How does a nanobody hold a helical surface that mixes acids and bases with amides and small hydrophobic patches? Each side chain must suit its neighbors, and any polar group it buries needs a partner to replace water. The target here is a PPE domain-containing protein from Carbonactinospora thermoautotrophica.

Target sequence: MVSREDHIRMWQEIHAGDPMRINSAGSGWNQLANDYAIVAARLREEIAKSAHVWQGQAAEEFRAELSKLEQRTRGFIEQASGFGEVMFALAKALGEAQSRMPEVPPERNIFQEGYAEAKEFVTGE

Starting nanobody: QVQLQESGGGLVQAGGSLRLSCAASGNISSNRPMGWYRQAPGKEREFVAAIYRGGNTNYADSVKGRFTISRDNAKNTVYLQMNSLKPEDTAVYYCASPVDGYWGQGTQVTVSS

Predicted structure:
């Protein structure tokens, strides 16, 4: 059983989060992933170009280091797009919890379920 | 090993439409970000559109509202619907799976004024 005061406090806690800010953070991570894809492509192009004009052990070592950097850049693309997806999922869950939790206390237990789901999703707990 | 093969490019009048296709051979699933990039003569390659795991999309500002990226997982194919084409859209369009480092050979799109 949840008191009127507890319901209002829970409503305020859920509405302290801003799904639009979280969604914007997700878009920011996606934009970074898009930009880094171009960097990875440029690194691949530079490796290929250097192979036409520079030979020898030093050249091979240099291209190996650029290849490592290119692989790390692709790893970041994967991580950044993954964070974007997590942020979009969080924004969606929070927005749904906000829409489901009435400002006026109900007599049922459904808002406690929505609050707990949203809080865990936002906080990672 | 994945190969990406673009099709659907060509010459089109300003205001027209084209649909680019990118067929993937091999194991690219809805788990992978896929995208379209373009490069005009004398310019750097630029981002056009991407589709991410979960179906979310992202577009460059210059094409937002005119281009739509979509994915058909059953056909292992990504599409770019290009409407209201402008001469500045003229470029070689590349399909990519950037996380895996796979890029297509590119397809030419030329928009005449």
């Amino acid at each position: 059983m949840v008191s009127r005061e507890d319901h209002i406090r829970m409503w305020q806690e859920i509405h302290a989060g801003d799904p639009m800010r979280i969604n914007s953070a997700g878009s920011g991570w996606n934009q970074l992933a898009n930009d880094y894809a171009i960097v990875a492509a440029r690194l691949r192009e530079e490796i290929a170009k250097s192979a036409h004009v520079w030979q020898g052990q030093a050249a091979e070592e240099f291209r190996a280091e650029l290849s490592k950097l290119e692989q790390r850049t692709r790893g970041f693309i994967e991580q950044a797009s993954g964070f974007g997806e997590v942020m979009f999922a969080l924004a969606k869950a929070l927005g749904e919890a906000q829409s489901r939790m009435p400002e006026v206390p109900p007599e049922r237990n459904i808002f406690q379920e929505g609050y707990a789901e949203a809080k865990e999703f936002v906080t990672g707990e | 090993q994945v190969q990406l093969q673009e099709s659907g490019g060509g010459l089109v009048q300003a205001g027209g439409s084209l649909r680019l296709s990118c067929a993937a051979s091999g194991n690219i699933s809805s788990n992978r970000p896929m995208g379209w990039y373009r490069q005009a003569p004398g310019k750097e390659r630029e981002f056009v559109a991407a589709i991410y795991r979960g179906g979310n999309t992202n577009y460059a500002d210059s094409v937002k509202g005119r281009f739509t990226i979509s994915r058909d997982n059953a056909k292992n194919t990504v599409y770019l619907q290009m409407n209201s084409l402008k001469p500045e859209d003229t470029a070689v369009y590349y399909c990519a799976s950037p996380v895996d480092g796979y890029w297509g050979q590119g397809t030419q799109v030329t928009v005449s004024s």

All structures and binding effects here are inferred by computation, not observed. Residues are numbered sequentially along each chain, not by an antibody scheme. Every swap is made in the binder, and each design is compared with the reference, the best design so far.

## Design 1

Problem: What happens when Arg53, in CDR2, goes to Gln?

Solution: The swap is predicted to be tolerated, and the reference stands. Both residues lie against target Glu85. Gln adds a backbone hydrogen bond to it, while binder Tyr52 loses its packing on target Ser81. The positive charge seems dispensable.

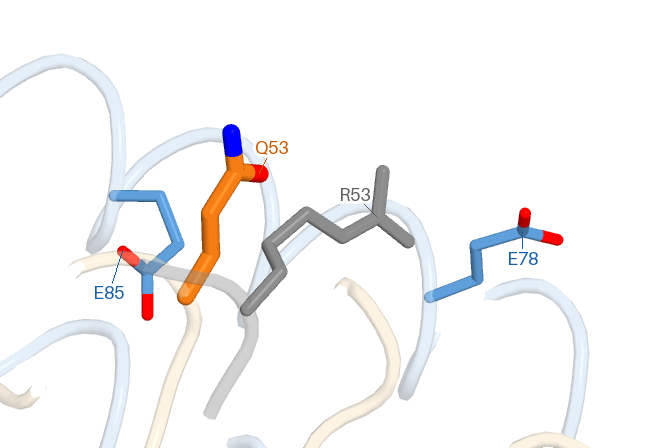
Arg53 to Gln near target Glu78 and Glu85, with the old side chain gray, the new one orange and target residues blue. These views use one predicted model apiece and draw its polar contacts as dashes; the text counts only contacts that most of the models share.

## Design 2

Problem: How does Tyr52 to Asn, in CDR2, fare?

Solution: It is expected to help, and becomes the reference. Tyr rested on target Asn30 and Ser81 and hydrogen-bonded to Asn34, whereas Asn only grazes Asn30, Ser81 and Glu85. Thinner contacts do not explain the gain, though an amide may suit this polar patch better than a ring.

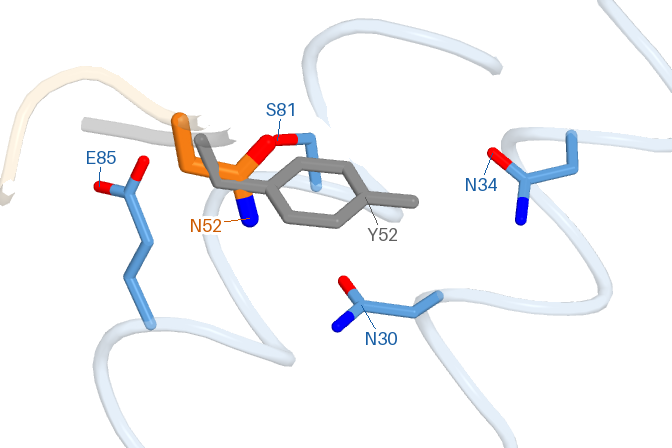
Tyr52 to Asn beside target Asn30, Asn34, Ser81 and Glu85.

## Design 3

Problem: What about Asn52 to Val?

Solution: This is expected to hurt, so Asn stays. Val keeps faint contact with target Ser81 and Glu85 but no longer reaches Asn30. Its branched, nonpolar side chain cannot hydrogen-bond, which may be a liability among these neighbors.

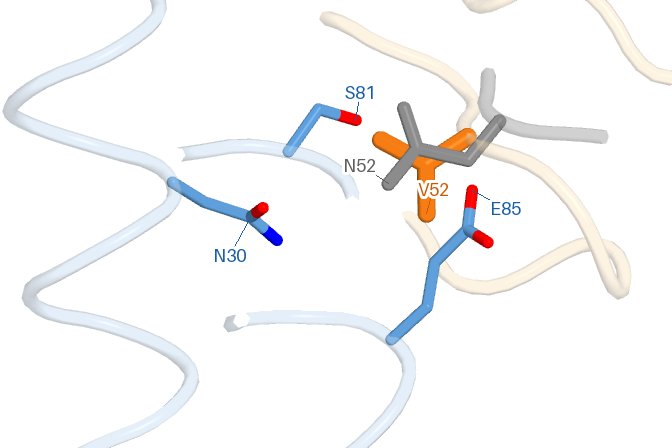
Asn52 to Val beside target Asn30, Ser81 and Glu85.

## Design 4

Problem: Does Arg53 to Lys, which keeps the charge, matter?

Solution: Predicted binding hardly moves, and Arg is retained. Lys only brushes target Glu85, where Arg packed, but binder Asn56 now leans on that residue, perhaps compensating.

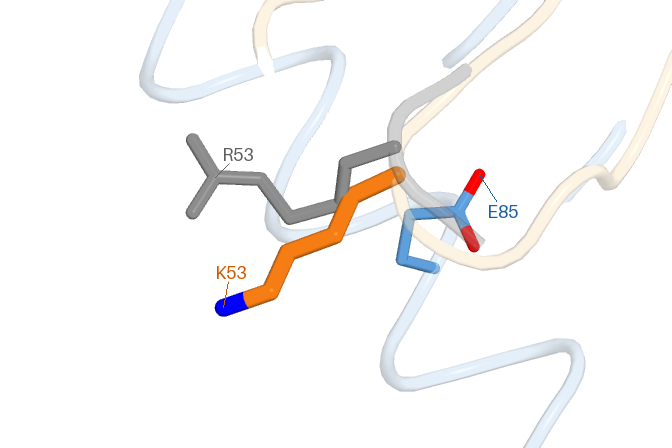
Arg53 to Lys beside target Glu85.

## Design 5

Problem: What follows from Arg32 to Lys in CDR1?

Solution: Lys is predicted to be tolerated, leaving the reference unchanged. Arg's salt bridge with target Glu78 dwindles to a light touch, suggesting that this ion pair contributes little.

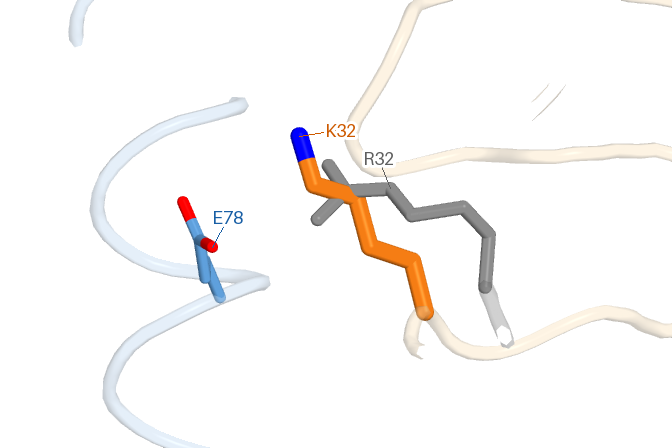
Arg32 to Lys beside target Glu78.

## Design 6

Problem: How do Pro33 to Leu in CDR1 and Asn58 to Gln in CDR2 fare together?

Solution: The pair is predicted to be advantageous, and both swaps enter the reference. Pro grazed target Ser81, and Leu also reaches Ile77. Asn58 packed on target Asn30 and hydrogen-bonded to Asn34, while the longer Gln skims both, plus Ser27 and Gln31. These faint contacts do not explain the gain, and neither swap can be credited alone.

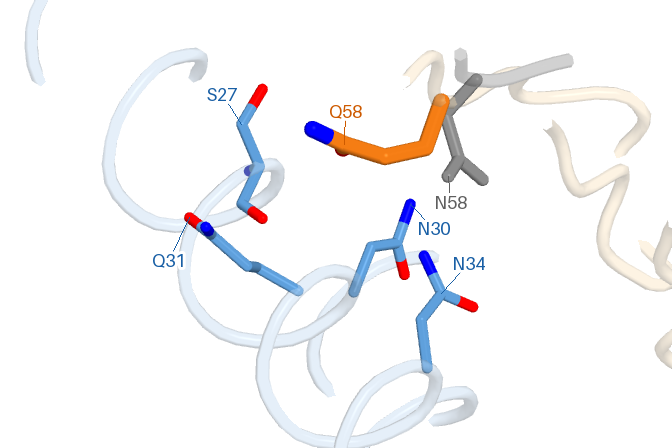
Asn58 to Gln among target Ser27, Asn30, Gln31 and Asn34.

## Design 7

Problem: What if Leu33 goes to Gln and Gly101, in CDR3, to Ser?

Solution: Together they are expected to hurt badly, and both are dropped. Gln33 trades Leu's light contact with target Ile77 for Asn30 and Asn34. Ser101 hydrogen-bonds to target Arg44 and packs on Arg74, both of which Gly only grazed, while binder Pro98 leaves target Ile77. Lost hydrophobic contact may matter, but either swap could be responsible.

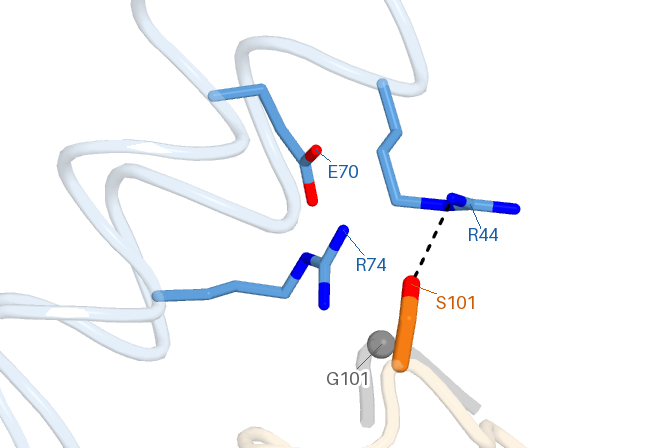
Gly101 to Ser near target Arg44, Glu70 and Arg74.

## Design 8

Problem: What comes of Asn56 to Val in CDR2 with Pro98 to Phe in CDR3?

Solution: The combination is predicted to be severely damaging and is set aside. In the reference, Asn56 rests on target Phe88, and Pro98 on target Ala37 and Ile77. The variant has no reliable modelled pose, so neither the cause nor the responsible swap is clear.

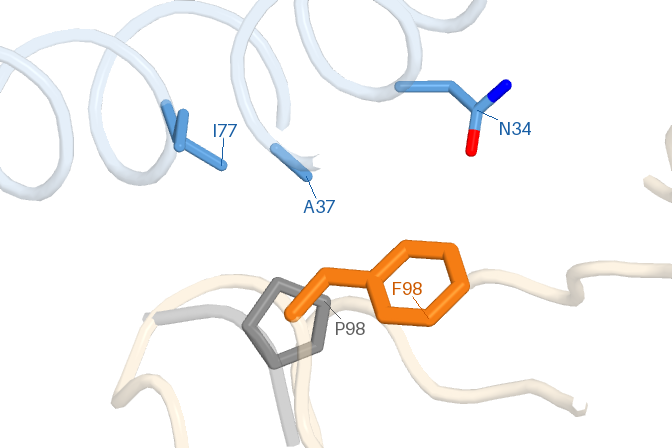
Pro98 to Phe near target Asn34, Ala37 and Ile77.

## Design 9

Problem: How does lengthening the amide, Asn52 to Gln, turn out?

Solution: It is predicted to be tolerated, and Asn remains. Gln keeps Asn's current packing on target Glu85, adds Asn30 and hydrogen-bonds to Ser81. Binder Tyr37 and Gly54 gain hydrogen bonds too, but binder Arg32 loses its salt bridge. Either amide seems to fit.

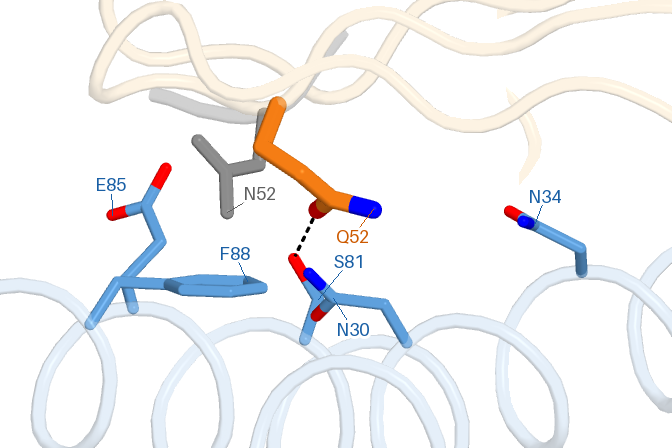
Asn52 to Gln among target Asn30, Asn34, Ser81, Glu85 and Phe88.

## Design 10

Problem: What does Gln58 to Lys do?

Solution: Lys is expected to hurt greatly, so Gln stays. Gln lightly touched target Ser27, Asn30, Gln31 and Asn34, while the Lys variant cannot be placed with confidence. This neutral patch offers no acidic partner, so an unpaired charge is a plausible cause.

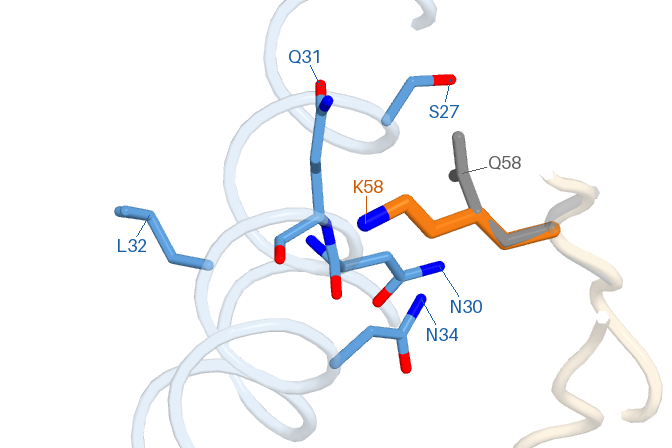
Gln58 to Lys, laid onto the earlier design's pose, near target Ser27, Asn30, Gln31, Leu32 and Asn34.

## Design 11

Problem: What is the effect of Pro98 to Ile?

Solution: This swap is expected to help and is carried forward. Pro sat on target Ala37 and Ile77, whereas Ile packs on Ala33 and Asn34 and makes a backbone hydrogen bond to Arg74. Binder Leu33, Tyr37 and Phe47 gain contacts with target Asn30, Asn34 and Gln31, respectively, though some contacts with Ala37 and Glu85 go. Removing proline's ring may let the loop settle more snugly.

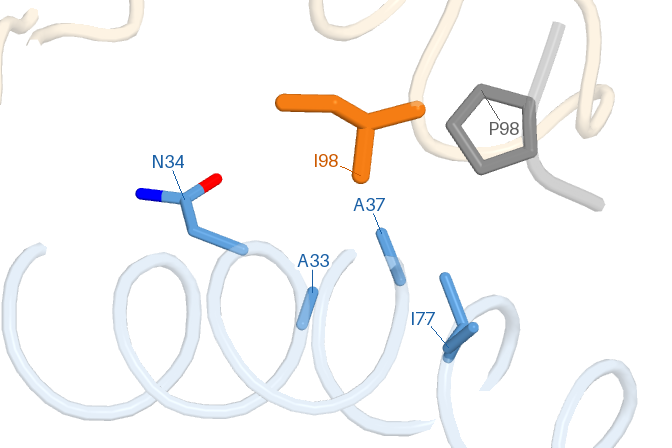
Pro98 to Ile among target Ala33, Asn34, Ala37 and Ile77.

## Design 12

Problem: In this new setting, how does Asn52 to Tyr, the starting residue, fare?

Solution: The reversal is predicted to be highly damaging, and Asn is kept. Tyr replaces Asn's hydrogen bond to target Glu85 with bonds to Asn30 and the Ser81 backbone, and packs against all three and Phe88. Binder Arg32 also gains contacts, but binder Phe47 leaves target Gln31, and binder Ile98 leaves target Ala33 and Asn34. The ring may win local contacts at the expense of the overall fit.

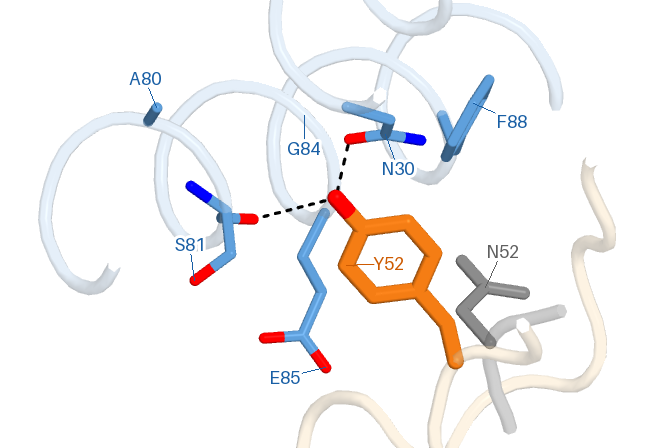
Asn52 to Tyr near target Asn30, Ser81, Glu85 and Phe88.

## Design 13

Problem: What happens with Leu33 to Phe?

Solution: Phe is expected to hurt, and Leu stays. Both pack on target Asn30, and Phe adds Ser81. Binder Gln58 also meets target Asn30, but binder Asn52 loses its hydrogen bond to target Glu85, possibly because the larger ring disturbs its neighbors.

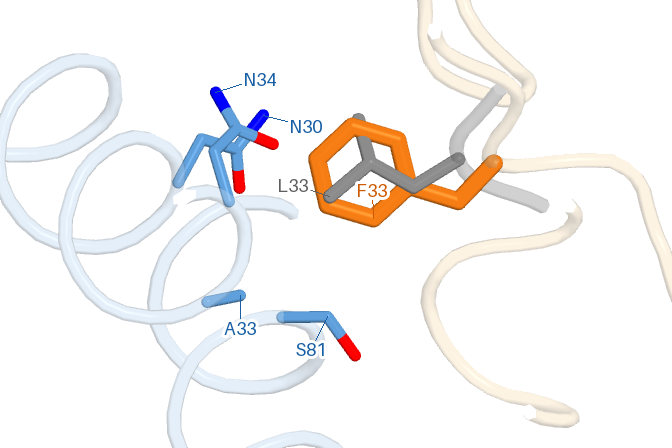
Leu33 to Phe near target Asn30, Ala33, Asn34 and Ser81.

## Design 14

Problem: How does CDR3 respond to Ile98 to Arg with Gly101 to Ser?

Solution: The pair is predicted to be very damaging and is discarded. The reference packs Ile98 on target Ala33 and Asn34, with backbone hydrogen bonds from positions 98 and 101 to target Arg74 and Arg44. No dependable pose emerges for the variant. Added positive charge near those arginines could be costly, but Ser101 may contribute too.

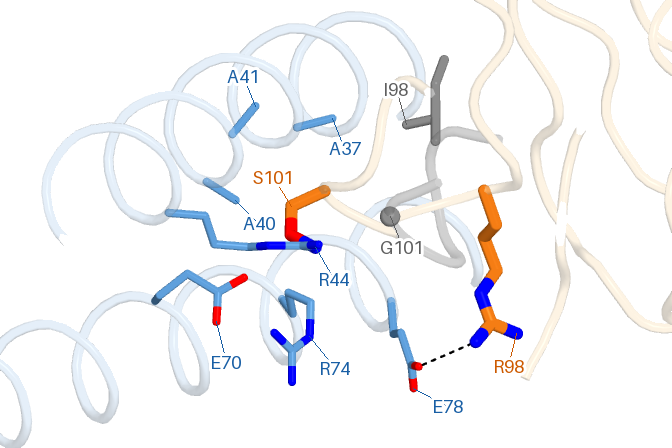
Ile98 to Arg and Gly101 to Ser near target Ala37, Arg44, Glu70 and Arg74.

## Design 15

Problem: What does removing a charge, Arg32 to Gln, do?

Solution: The change is predicted to be tolerated, and the reference holds. Arg now hydrogen-bonds to target Ser81 and lies against Glu85, whereas Gln makes no lasting contact. Position 32 again seems to carry little weight.

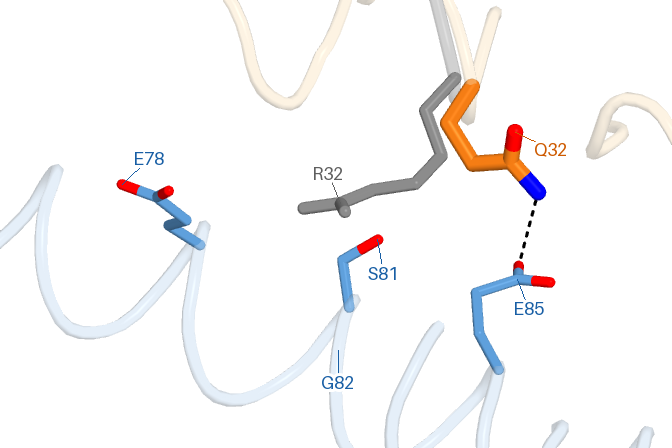
Arg32 to Gln near target Glu78, Ser81, Gly82 and Glu85.

## Design 16

Problem: How does Gly101 to Arg turn out?

Solution: It is expected to hurt sharply, so Gly remains. Arg keeps the backbone hydrogen bond to target Arg44 and gains a salt bridge with Glu70, but brings its charge close to Arg44 and Arg74. Binder Ile98 and Val99 both lose their backbone bonds to target Arg74. Repulsion and bulk probably outweigh the new ion pair.

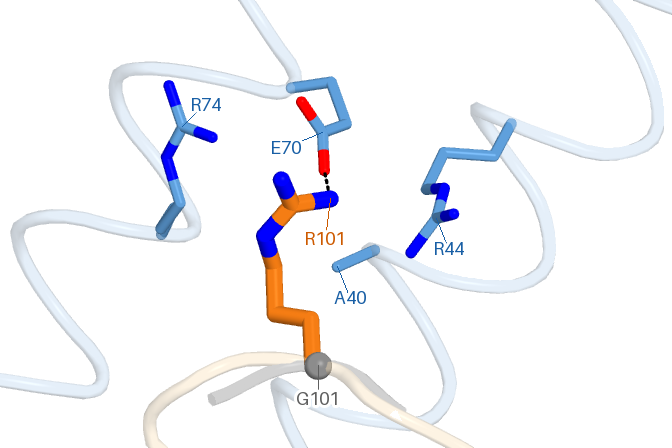
Gly101 to Arg among target Ala40, Arg44, Glu70 and Arg74.

## Design 17

Problem: What results from Asn56 to Gln?

Solution: Gln is predicted to be tolerated, and Asn is retained. Both amides rest on target Phe88, so the extra length appears to change little.

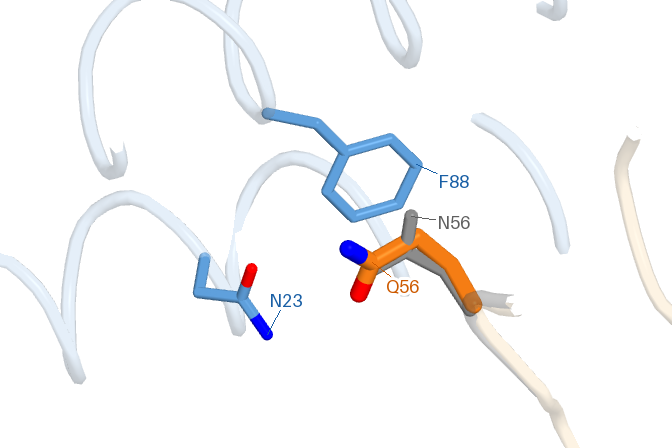
Asn56 to Gln near target Asn23 and Phe88.

## What this target wants

The best overall is design 11, predicted to bind far better than the start, with a confidently modelled interface. It carries Pro33 to Leu, Tyr52 to Asn, Asn58 to Gln and Pro98 to Ile.

Final nanobody: QVQLQESGGGLVQAGGSLRLSCAASGNISSNRLMGWYRQAPGKEREFVAAINRGGNTQYADSVKGRFTISRDNAKNTVYLQMNSLKPEDTAVYYCASIVDGYWGQGTQVTVSS

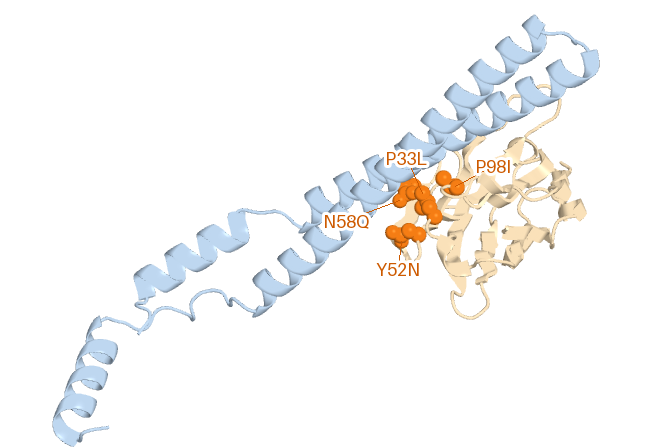
The final complex, with the target pale blue, the binder pale orange and side chains that differ from the start as orange spheres.

The predictions favor a CDR3 with aliphatic Ile98 against target Ala33 and Asn34, Gly at 101, and backbone hydrogen bonds to target Arg44 and Arg74. They favor neutral amides in CDR2, at 52 facing target Glu85 and at 58 facing target Ser27 and Asn34, and Leu over Phe at 33. Binder positions 32, 53 and 56 accept the polar alternatives tried.

The framework, never varied, supplies the rest. Binder Tyr37, Phe47 and Trp103 cover the target helix from Gln31 to Ala41, while binder Glu44 and Arg45 pair with target Arg42 and Glu45.

The predictions argue against Tyr or Val at 52, Lys at 58 and Arg at 101, and against extra local contacts that displace those made elsewhere.